Reading a binder against a two-phenylalanine helix

The feature that stands out on this target is a phenylalanine on the surface of a helix, with a second phenylalanine right beside it. The target is a putative beta-lactamase-inhibitor-like PepSY-like domain-containing protein from Mesonia. All structures and effects described here were computed by a prediction model, not measured, and real binding may differ.

Target sequence: MMRKWIILGILTLSAVLVGQAQENLDKLPTKALEIVKVNYAGHEIDKVNADPNSGEDSYQVKFKNGTKIDFNEKGEPTQISGEEKVPYDLIPEKMKFFLENRYQDDYVTDWKMDDDGHQIEMKSGAELVFDSDGNFLRNKDL

Starting binder, 86 residues: VSLEEQLKIVEEMIEQLEQRLQEIIEEFRRYRRRRREIAESGDGDNIEEYLQIIEEMKNLSQQIYEINQQLFALFVLRNELRKELA

Predicted structure:
Amino acid sequence: MMRKWIILGILTLSAVLVGQAQENLDKLPTKALEIVKVNYAGHEIDKVNADPNSGEDSYQVKFKNGTKIDFNEKGEPTQISGEEKVPYDLIPEKMKFFLENRYQDDYVTDWKMDDDGHQIEMKSGAELVFDSDGNFLRNKDL
Amino acid sequence: VSLEEQLKIVEEMIEQLEQRLQEIIEEFRRYRRRRREIAESGDGDNIEEYLQIIEEMKNLSQQIYEINQQLFALFVLRNELRKELA
């Protein structure tokens, strides 16, 4: 019974990554699903949580490599965390330009974003704060 | 002044600002450590020094912000000069 359930769960997850599935992935807003398919193709999904009553963190996708993405009820990302490099296509151009010039041997592993701006953590451990327009404000501890 | 000379000047300004930024950050961290030591002492007799440190840290934070704004403008200019010279 348990082994049969695990096999079905794996197959369903794989089907959604290639096409549409009936699992928790079909509960994601279209925008969130598109972000996962475009930016995290080839990453194996561990689990999807959907809690539409939690407000800003209504959905979460966790990958087997430990990367985790939280989405609001509209499917907009609110947090990405883990050890992997955050795909540069997700990062606003102004922030990306600053990071490439000031932190060129580093990369983003954690990113919290909301209407007030952005807070990121780099692989080096640097914690950086940007405003909503992508202007660098400060290192968090400075 | 040639584009190559302009690029060299911009790169020198970036280097000088990055060095100054590092020095200000180190000074900020030194004040932060002293503030923590005063707070952990539990005496409260160092309130004047504590308040002075808070004011100095605010000044250093403002300088860090301003230098990073200057660096961003120089990064834009450096990028444009490199494109013209490529």
């Amino acid at each position: 019974m348990m082994r049969k359930w695990i096999i079905l769960g794996i197959l369903t997850l794989s089907a959604v990554l290639v096409g549409q599935a009936q699992e928790n992935l079909d509960k994601l807003p279209t925008k969130a699903l598109e972000i996962v398919k475009v930016n995290y193709a080839g990453h194996e999904i561990d689990k999807v949580n959907a809690d539409p009553n939690s407000g800003e963190d209504s959905y979460q996708v966790k990958f087997k490599n430990g990367t985790k993405i939280d989405f609001n009820e509209k499917g907009e990302p609110t947090q990405i965390s883990g050890e992997e490099k955050v795909p540069y296509d997700l990062i606003p151009e102004k922030m990306k330009f600053f990071l490439e010039n000031r932190y060129q041997d580093d990369y983003v592993t954690d990113w919290k974003m909301d209407d007030d701006g952005h807070q990121i953590e780099m692989k080096s451990g640097a914690e950086l704060v940007f405003d909503s327009d992508g202007n660098f404000l400060r290192n968090k501890d400075l | 002044v040639s584009l190559e000379e302009q690029l060299k000047i911009v790169e020198e300004m970036i280097e000088q600002l990055e060095q100054r930024l590092q020095e200000i950050i180190e000074e900020f961290r030194r004040y932060r450590r002293r503030r923590r030591e005063i707070a952990e002492s539990g005496d409260g007799d160092n309130i004047e020094e504590y308040l002075q440190i808070i004011e100095e840290m605010k000044n250093l934070s403002q300088q860090i912000y301003e230098i990073n704004q200057q660096l961003f403008a120089l990064f834009v200019l450096r990028n444009e000069l490199r494109k013209e010279l490529a």

The two target phenylalanines are Phe97 and Phe98, and Lys94, Asn101 and Arg102 share their helix. Beside them runs the chain's tail, from Asn135 to Leu142. The binder lays two helices on this surface. In the starting model, its Phe72, Phe75, Val76 and Asn79 met Phe97, while Arg78 hydrogen-bonded to Asn101. Tyr65, Asn68 and Gln69 covered Phe136 and Leu137, and Ile25, Phe28, Arg32, Ser61 and Ile64 held the last two residues. Each candidate below changed the running best, and replaced it only if predicted to be better.

Carrying Glu18Gln/Arg32Lys/Phe75Gln/Val76Phe, the first candidate's complex was predicted to be far less stable than the running best, so the start stood. Phe75 had covered Phe97, Asn101 and Arg102, Val76 had touched Phe97, Arg32 had hydrogen-bonded to the backbone of Asp141, and Glu18 had grazed Arg102. The model gave no reliable placement for the replacements. Perhaps polar Gln75 was a poor stand-in for an aromatic ring.

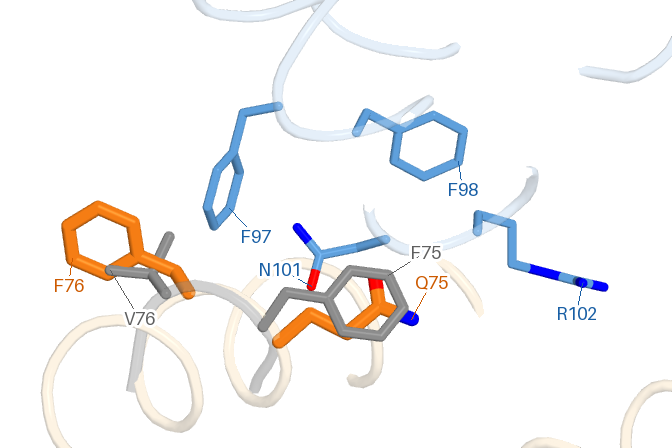
Close-up of Phe75Gln and Val76Phe laid onto the earlier pose, with old side chains gray, new ones orange, and target residues Phe97, Phe98, Asn101 and Arg102 blue. These views use one predicted model apiece and draw its polar contacts as dashes; a bond that most other predictions lack is treated as absent in the text.

The Ile25Leu/Gln69Glu/Leu71Val/Arg78Lys variant was predicted to bind the target far less tightly than the running best, and was dropped. Ile25 had rested on Leu142, Gln69 had hydrogen-bonded to the backbone of Phe136, Leu71 had brushed Arg102, and Arg78 had bonded to Asn101. The variant's own contacts could not be modelled with confidence. One possible factor is the negative charge Glu69 brings where a neutral side chain had served.

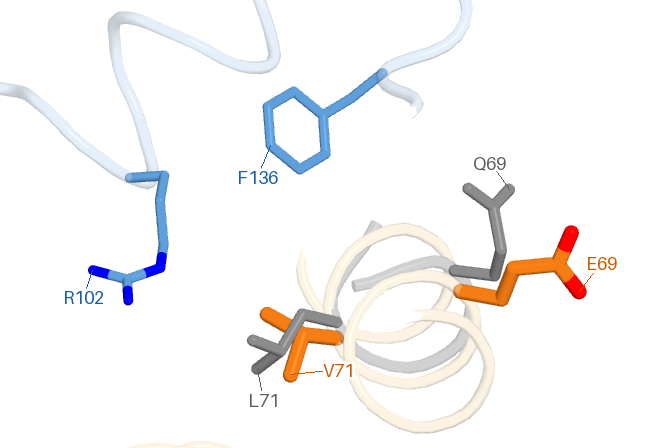
Close-up of Gln69Glu and Leu71Val laid onto the earlier pose, beside target residues Arg102 and Phe136.

Bound by the Asn68Ile/Phe72Tyr variant, the target was predicted to associate far less readily than with the running best, which remained in place. Asn68 had sat against Phe136, and Phe72 against Lys94, Phe97 and Phe98. Neither new contact could be trusted. Tyr72 keeps the ring but adds a polar hydroxyl, which may sit badly among phenylalanines.

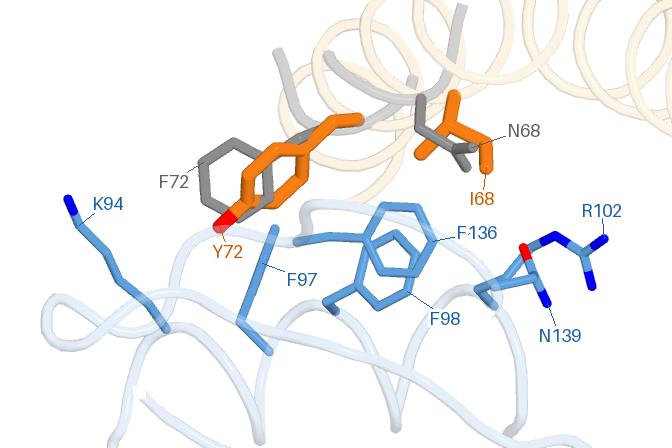
Close-up of Phe72Tyr and Asn68Ile, with target residues Lys94, Phe97, Phe98, Arg102, Phe136 and Asn139.

The Tyr65Glu/Leu71Ala variant's predicted affinity sank far below the running best, and the substitutions were not kept. Tyr65 had covered Leu137, while Leu71 had only skimmed Arg102. The model was unsure where the altered binder would sit. A charged Glu65 probably suits greasy Leu137 poorly.

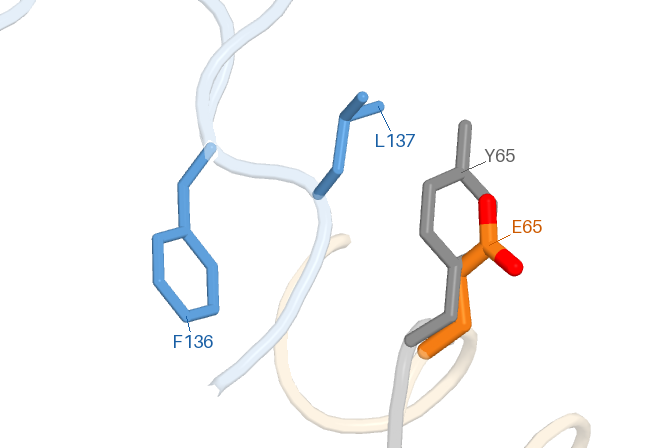
Close-up of Tyr65Glu laid onto the earlier pose, beside target residues Phe136 and Leu137.

Carrying Phe28Leu/Arg29Tyr/Arg32Leu/Arg78Ile, the complex was predicted to be far less stable than the running best, and the start was retained. Phe28 had rested on Leu142, with Arg29 just reaching it. Arg32 and Arg78 had supplied hydrogen bonds, to the backbone of Asp141 and to Asn101. No dependable pose emerged. Leu32 and Ile78 have side chains that cannot hydrogen-bond, a plausible part of the loss.

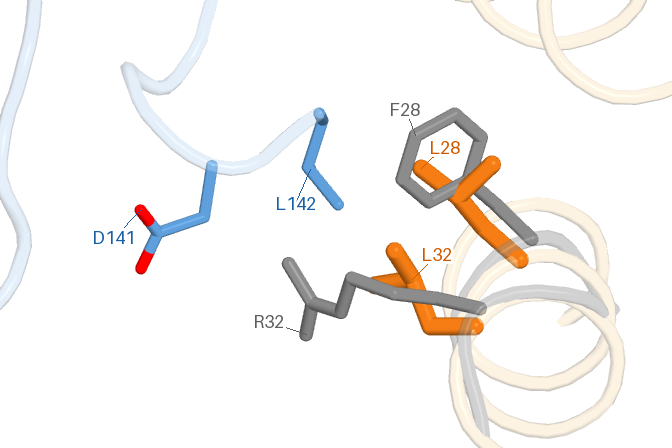
Close-up of Arg32Leu and Phe28Leu laid onto the earlier pose, beside target residues Asp141 and Leu142.

The Glu18Gln/Phe75His variant was predicted to bind the target far less tightly than the running best, and was discarded. Glu18 had made slight contact with Arg102, and Phe75 had lain across Phe97, Asn101 and Arg102. Their replacements had no trustworthy position. Histidine is aromatic but more polar than phenylalanine, which may count against it here.

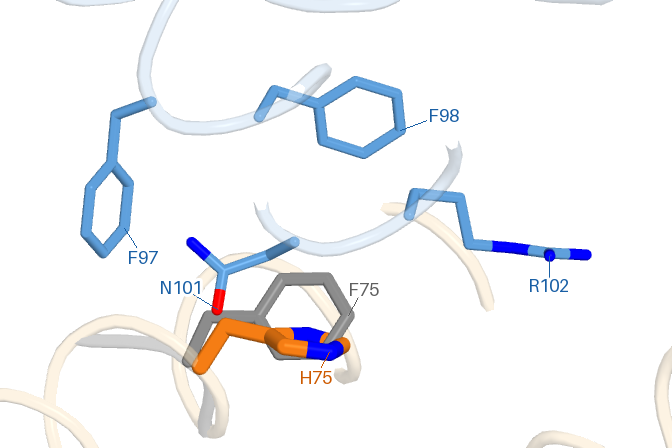
Close-up of Phe75His laid onto the earlier pose, with target residues Phe97, Phe98, Asn101 and Arg102.

Bound by the Phe28Ala/Gln52Arg variant, the target was predicted to associate more readily than with the running best, so this became the new one. Phe28 had rested on Leu142, and Ala28 scarcely reached it. Residue 52 had no steady target contact before or after. Asn68 now also met Phe98, though Ser61 lost its hydrogen bond to the backbone of Leu142. The smaller Ala28 may have let the helices settle differently.

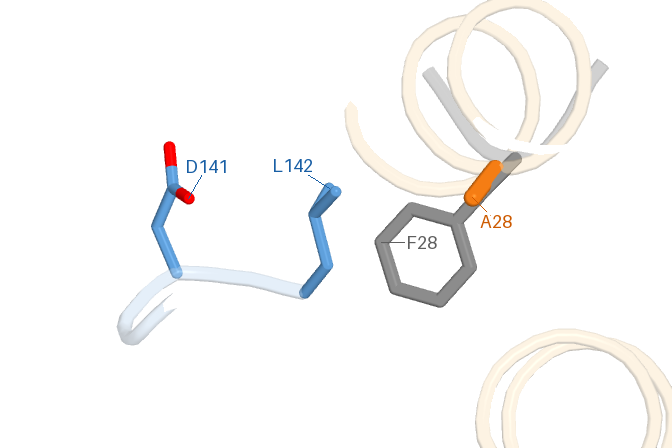
Close-up of Phe28Ala, beside target residues Asp141 and Leu142.

The Arg29Ala/Arg32Tyr/Gln69Leu/Phe75Leu variant's predicted affinity sank far below the running best, which was left unchanged. In that design Arg32 formed a salt bridge with Asp141, Arg29 grazed Leu142, Gln69 hydrogen-bonded to the backbone of Phe136, and Phe75 covered Phe97, Asn101 and Arg102. None of the new contacts was modelled reliably. Tyr32 lacks the positive charge that had faced Asp141, which may have hurt.

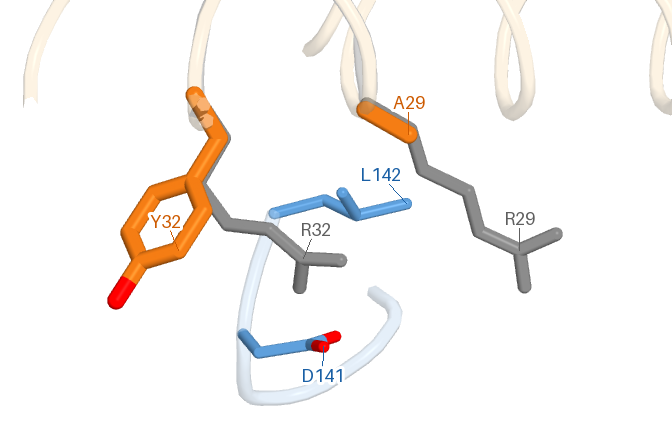
Close-up of Arg32Tyr and Arg29Ala laid onto the earlier pose, beside target residues Asp141 and Leu142.

Carrying Leu21Ile/Leu71Thr, the complex was predicted to be far less stable than the running best, and both substitutions were dropped. Leu21 and Leu71 had each made only marginal contact with Arg102, and the new pose was uncertain. Those contacts are too slight to explain so large a drop.

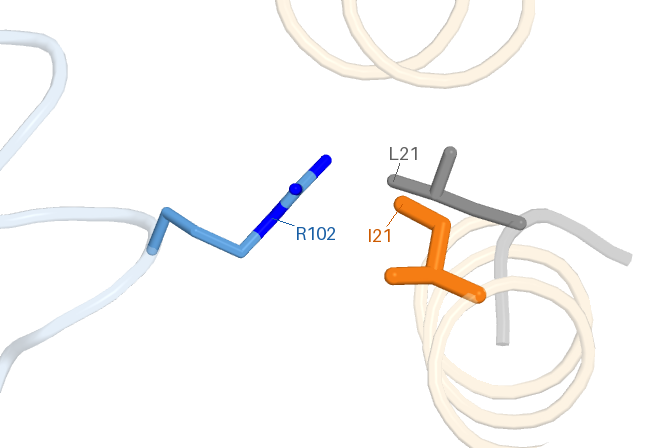
Close-up of Leu21Ile, beside target residue Arg102.

The Arg32Lys/Ser61Arg/Tyr65Phe/Val76Glu variant was predicted to bind the target more tightly than the running best, and all four substitutions were carried forward. Lys32 exchanged the salt bridge with Asp141 for a hydrogen bond to that residue's backbone. Ser61 had hardly met Leu142, whereas Arg61 lay against it and hydrogen-bonded to its backbone. Phe65 still covered Leu137, and Glu76 still touched Phe97. Gln69 lost its hydrogen bond to the backbone of Phe136. Arginine's longer reach at 61 may have helped, but the four changes were not separated.

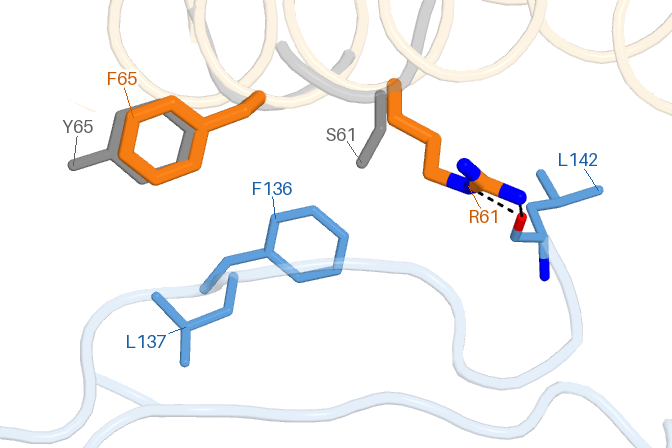
Close-up of Tyr65Phe and Ser61Arg, with target residues Phe136, Leu137 and Leu142.

Bound by the Asn68Ala/Phe72Asp/Glu80Arg/Glu84Ala variant, the target was predicted to associate far less readily than with the running best, which held its place. Asn68 had met Phe98 and Phe136, but Ala68 kept only Phe136. Phe72 had covered Lys94, Phe97 and Phe98, and Asp72 merely grazed them. Phe75 also lost Arg102. Residues 80 and 84 had no steady target contact in either design. Ala28 gained Leu142 and Arg29 a salt bridge with Asp141, while Arg61 came near like-charged Arg138. A small, charged Asp72 is a likely poor match for two phenylalanines.

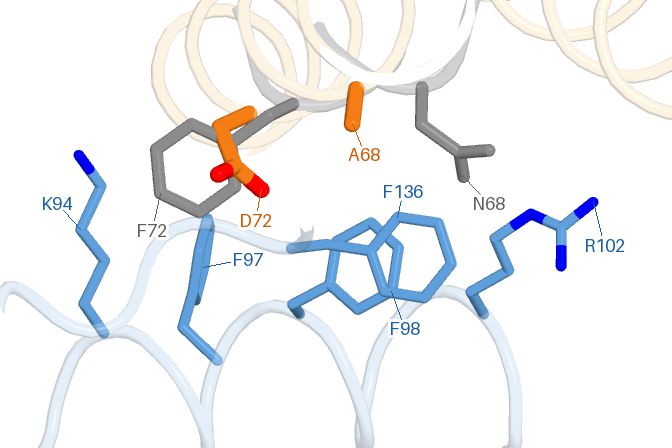
Close-up of Phe72Asp and Asn68Ala, with target residues Lys94, Phe97, Phe98, Arg102 and Phe136.

The Gln22Glu/Asn79Ser variant's predicted affinity rose above the running best, and it took over that role. Residue 22 had no steady target contact before or after, and Ser79 touched Phe97 just as Asn79 had. The contacts leave the gain unexplained.

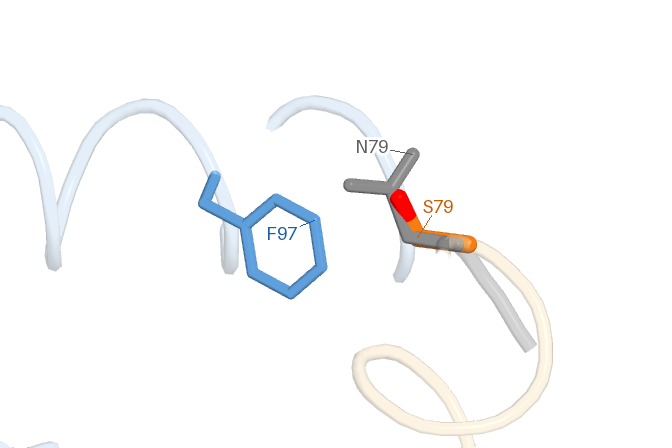
Close-up of Asn79Ser, beside target residue Phe97.

Carrying Glu18Gln/Phe65Val/Phe75Tyr/Glu76Val, the complex was predicted to be less stable than the running best, and was set aside. Glu18 had formed a salt bridge with Arg102, but Gln18 only brushed Asn101. Phe65 had covered Leu137, which Val65 scarcely reached. Tyr75 and Val76 kept their predecessors' contacts, and Leu21 gained Arg102. Losing the charge pairing at 18 may have contributed.

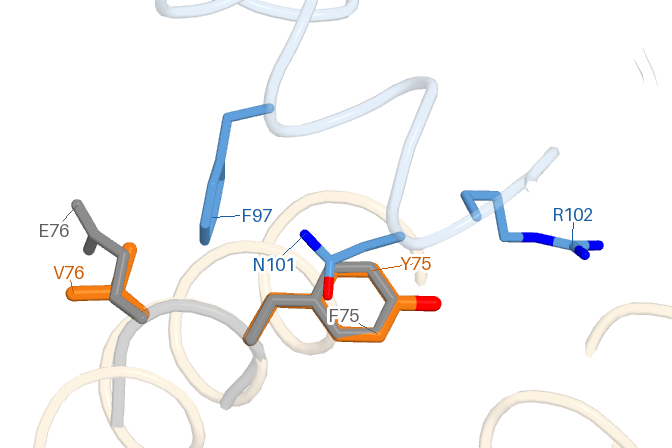
Close-up of Phe75Tyr and Glu76Val, with target residues Phe97, Asn101 and Arg102.

The Ala28Trp/Lys32Arg variant was predicted to bind the target far less tightly than the running best, so neither substitution stayed. Ala28 had rested on Leu142, and Lys32 had hydrogen-bonded to the backbone of Asp141. The new side chains could not be placed with confidence. Trp28 is far bulkier than alanine and might crowd this end of the site.

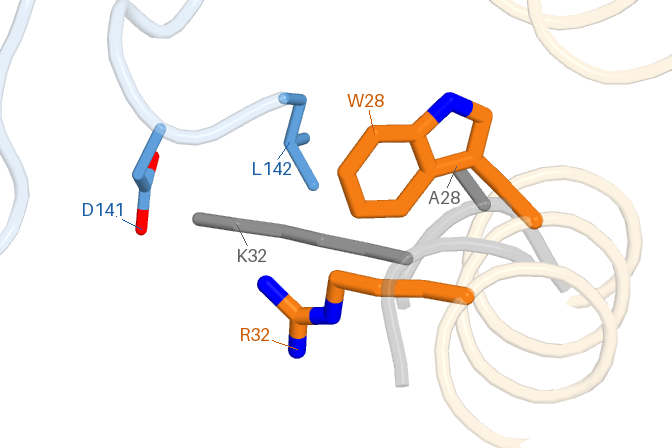
Close-up of Ala28Trp and Lys32Arg, beside target residues Asp141 and Leu142.

Bound by the Glu18Arg/Arg29Lys/Lys32Arg/Phe65Val variant, the target was predicted to associate less readily than with the running best, which was kept. Arg18 gave up the salt bridge with Arg102 for a hydrogen bond to the backbone of Asn101. Lys29 grazed Leu142 as Arg29 had. Arg32 kept its hydrogen bond to the backbone of Asp141 and added a salt bridge, and Leu21 gained Arg102. Val65 again barely met Leu137. Putting like charges together at Arg18 and Arg102 was probably unfavorable.

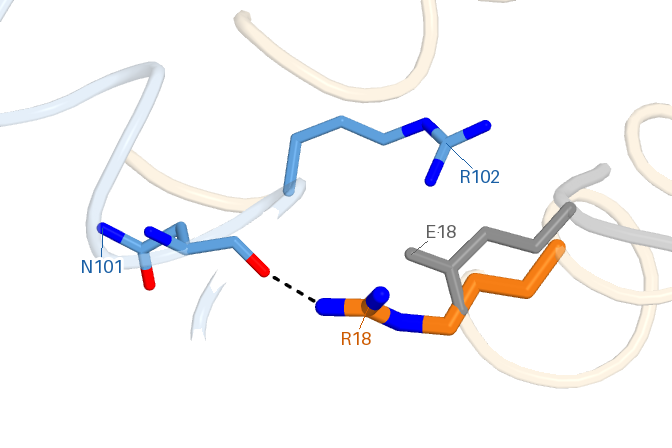
Close-up of Glu18Arg, beside target residues Asn101 and Arg102.

The Met13Ala/Ala39Glu/Glu48Pro/Asn68Ala variant's predicted affinity rose above the running best, and its substitutions were adopted. Residues 13, 39 and 48 had no steady target contact before or after. Ala68 still met Phe98 and Phe136, as Asn68 had. Elsewhere, Glu22 gained a salt bridge with Arg102 and Arg29 one with Asp141, while Arg61 drew near Arg138. Nonpolar Ala68 may suit its two phenylalanine neighbors, though the changes were not tested apart.

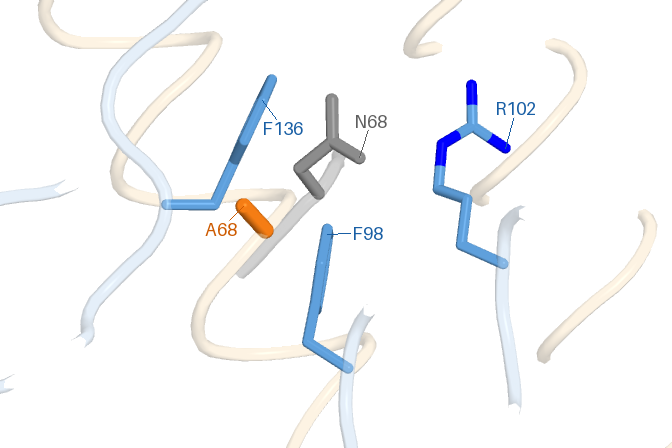
Close-up of Asn68Ala, with target residues Phe98, Arg102 and Phe136.

That last candidate is the overall best, with a large predicted gain over the start.

Final binder: VSLEEQLKIVEEAIEQLEQRLEEIIEEARRYKRRRREIEESGDGDNIPEYLRIIEEMKNLRQQIFEIAQQLFALFELRSELRKELA

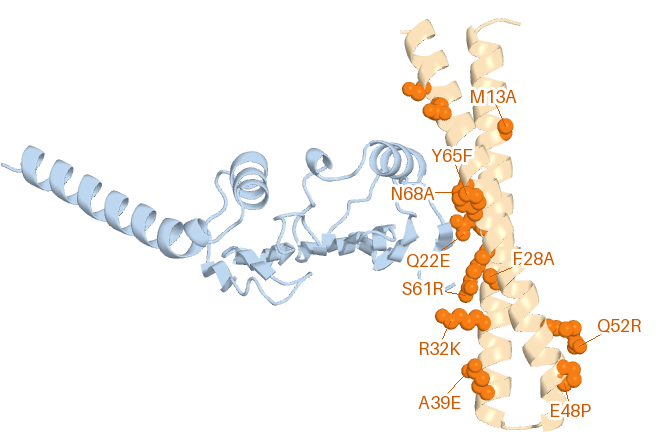
The whole final complex, target pale blue and binder pale orange, with side chains that differ from the start shown as orange spheres.

What does this target want from a binder? The predictions favor an aromatic center: phenylalanine at binder positions 72 and 75, against Phe97 and Phe98. Every replacement tried there fell in a losing group, even tyrosine, though never alone. Position 65 also favors an aromatic over Leu137, since valine lost most of that contact and glutamate fared badly. Small alanine looks suitable at 28 and 68, although at 68 it also appeared in a losing group, beside Phe72Asp.

Charge matters at the edges. Acids at 18 and 22 can pair with the target's Arg102, and arginine at 18 is best avoided. Basic residues at 29 and 32 suit Asp141, but the choice between lysine and arginine at 32 is unsettled. Arg61 reaches Leu142 despite sitting near Arg138, and Arg78 bonds to Asn101. Position 76 tolerated glutamate against Phe97. Leucines 21 and 71 are safest left alone, for reasons the contacts do not show.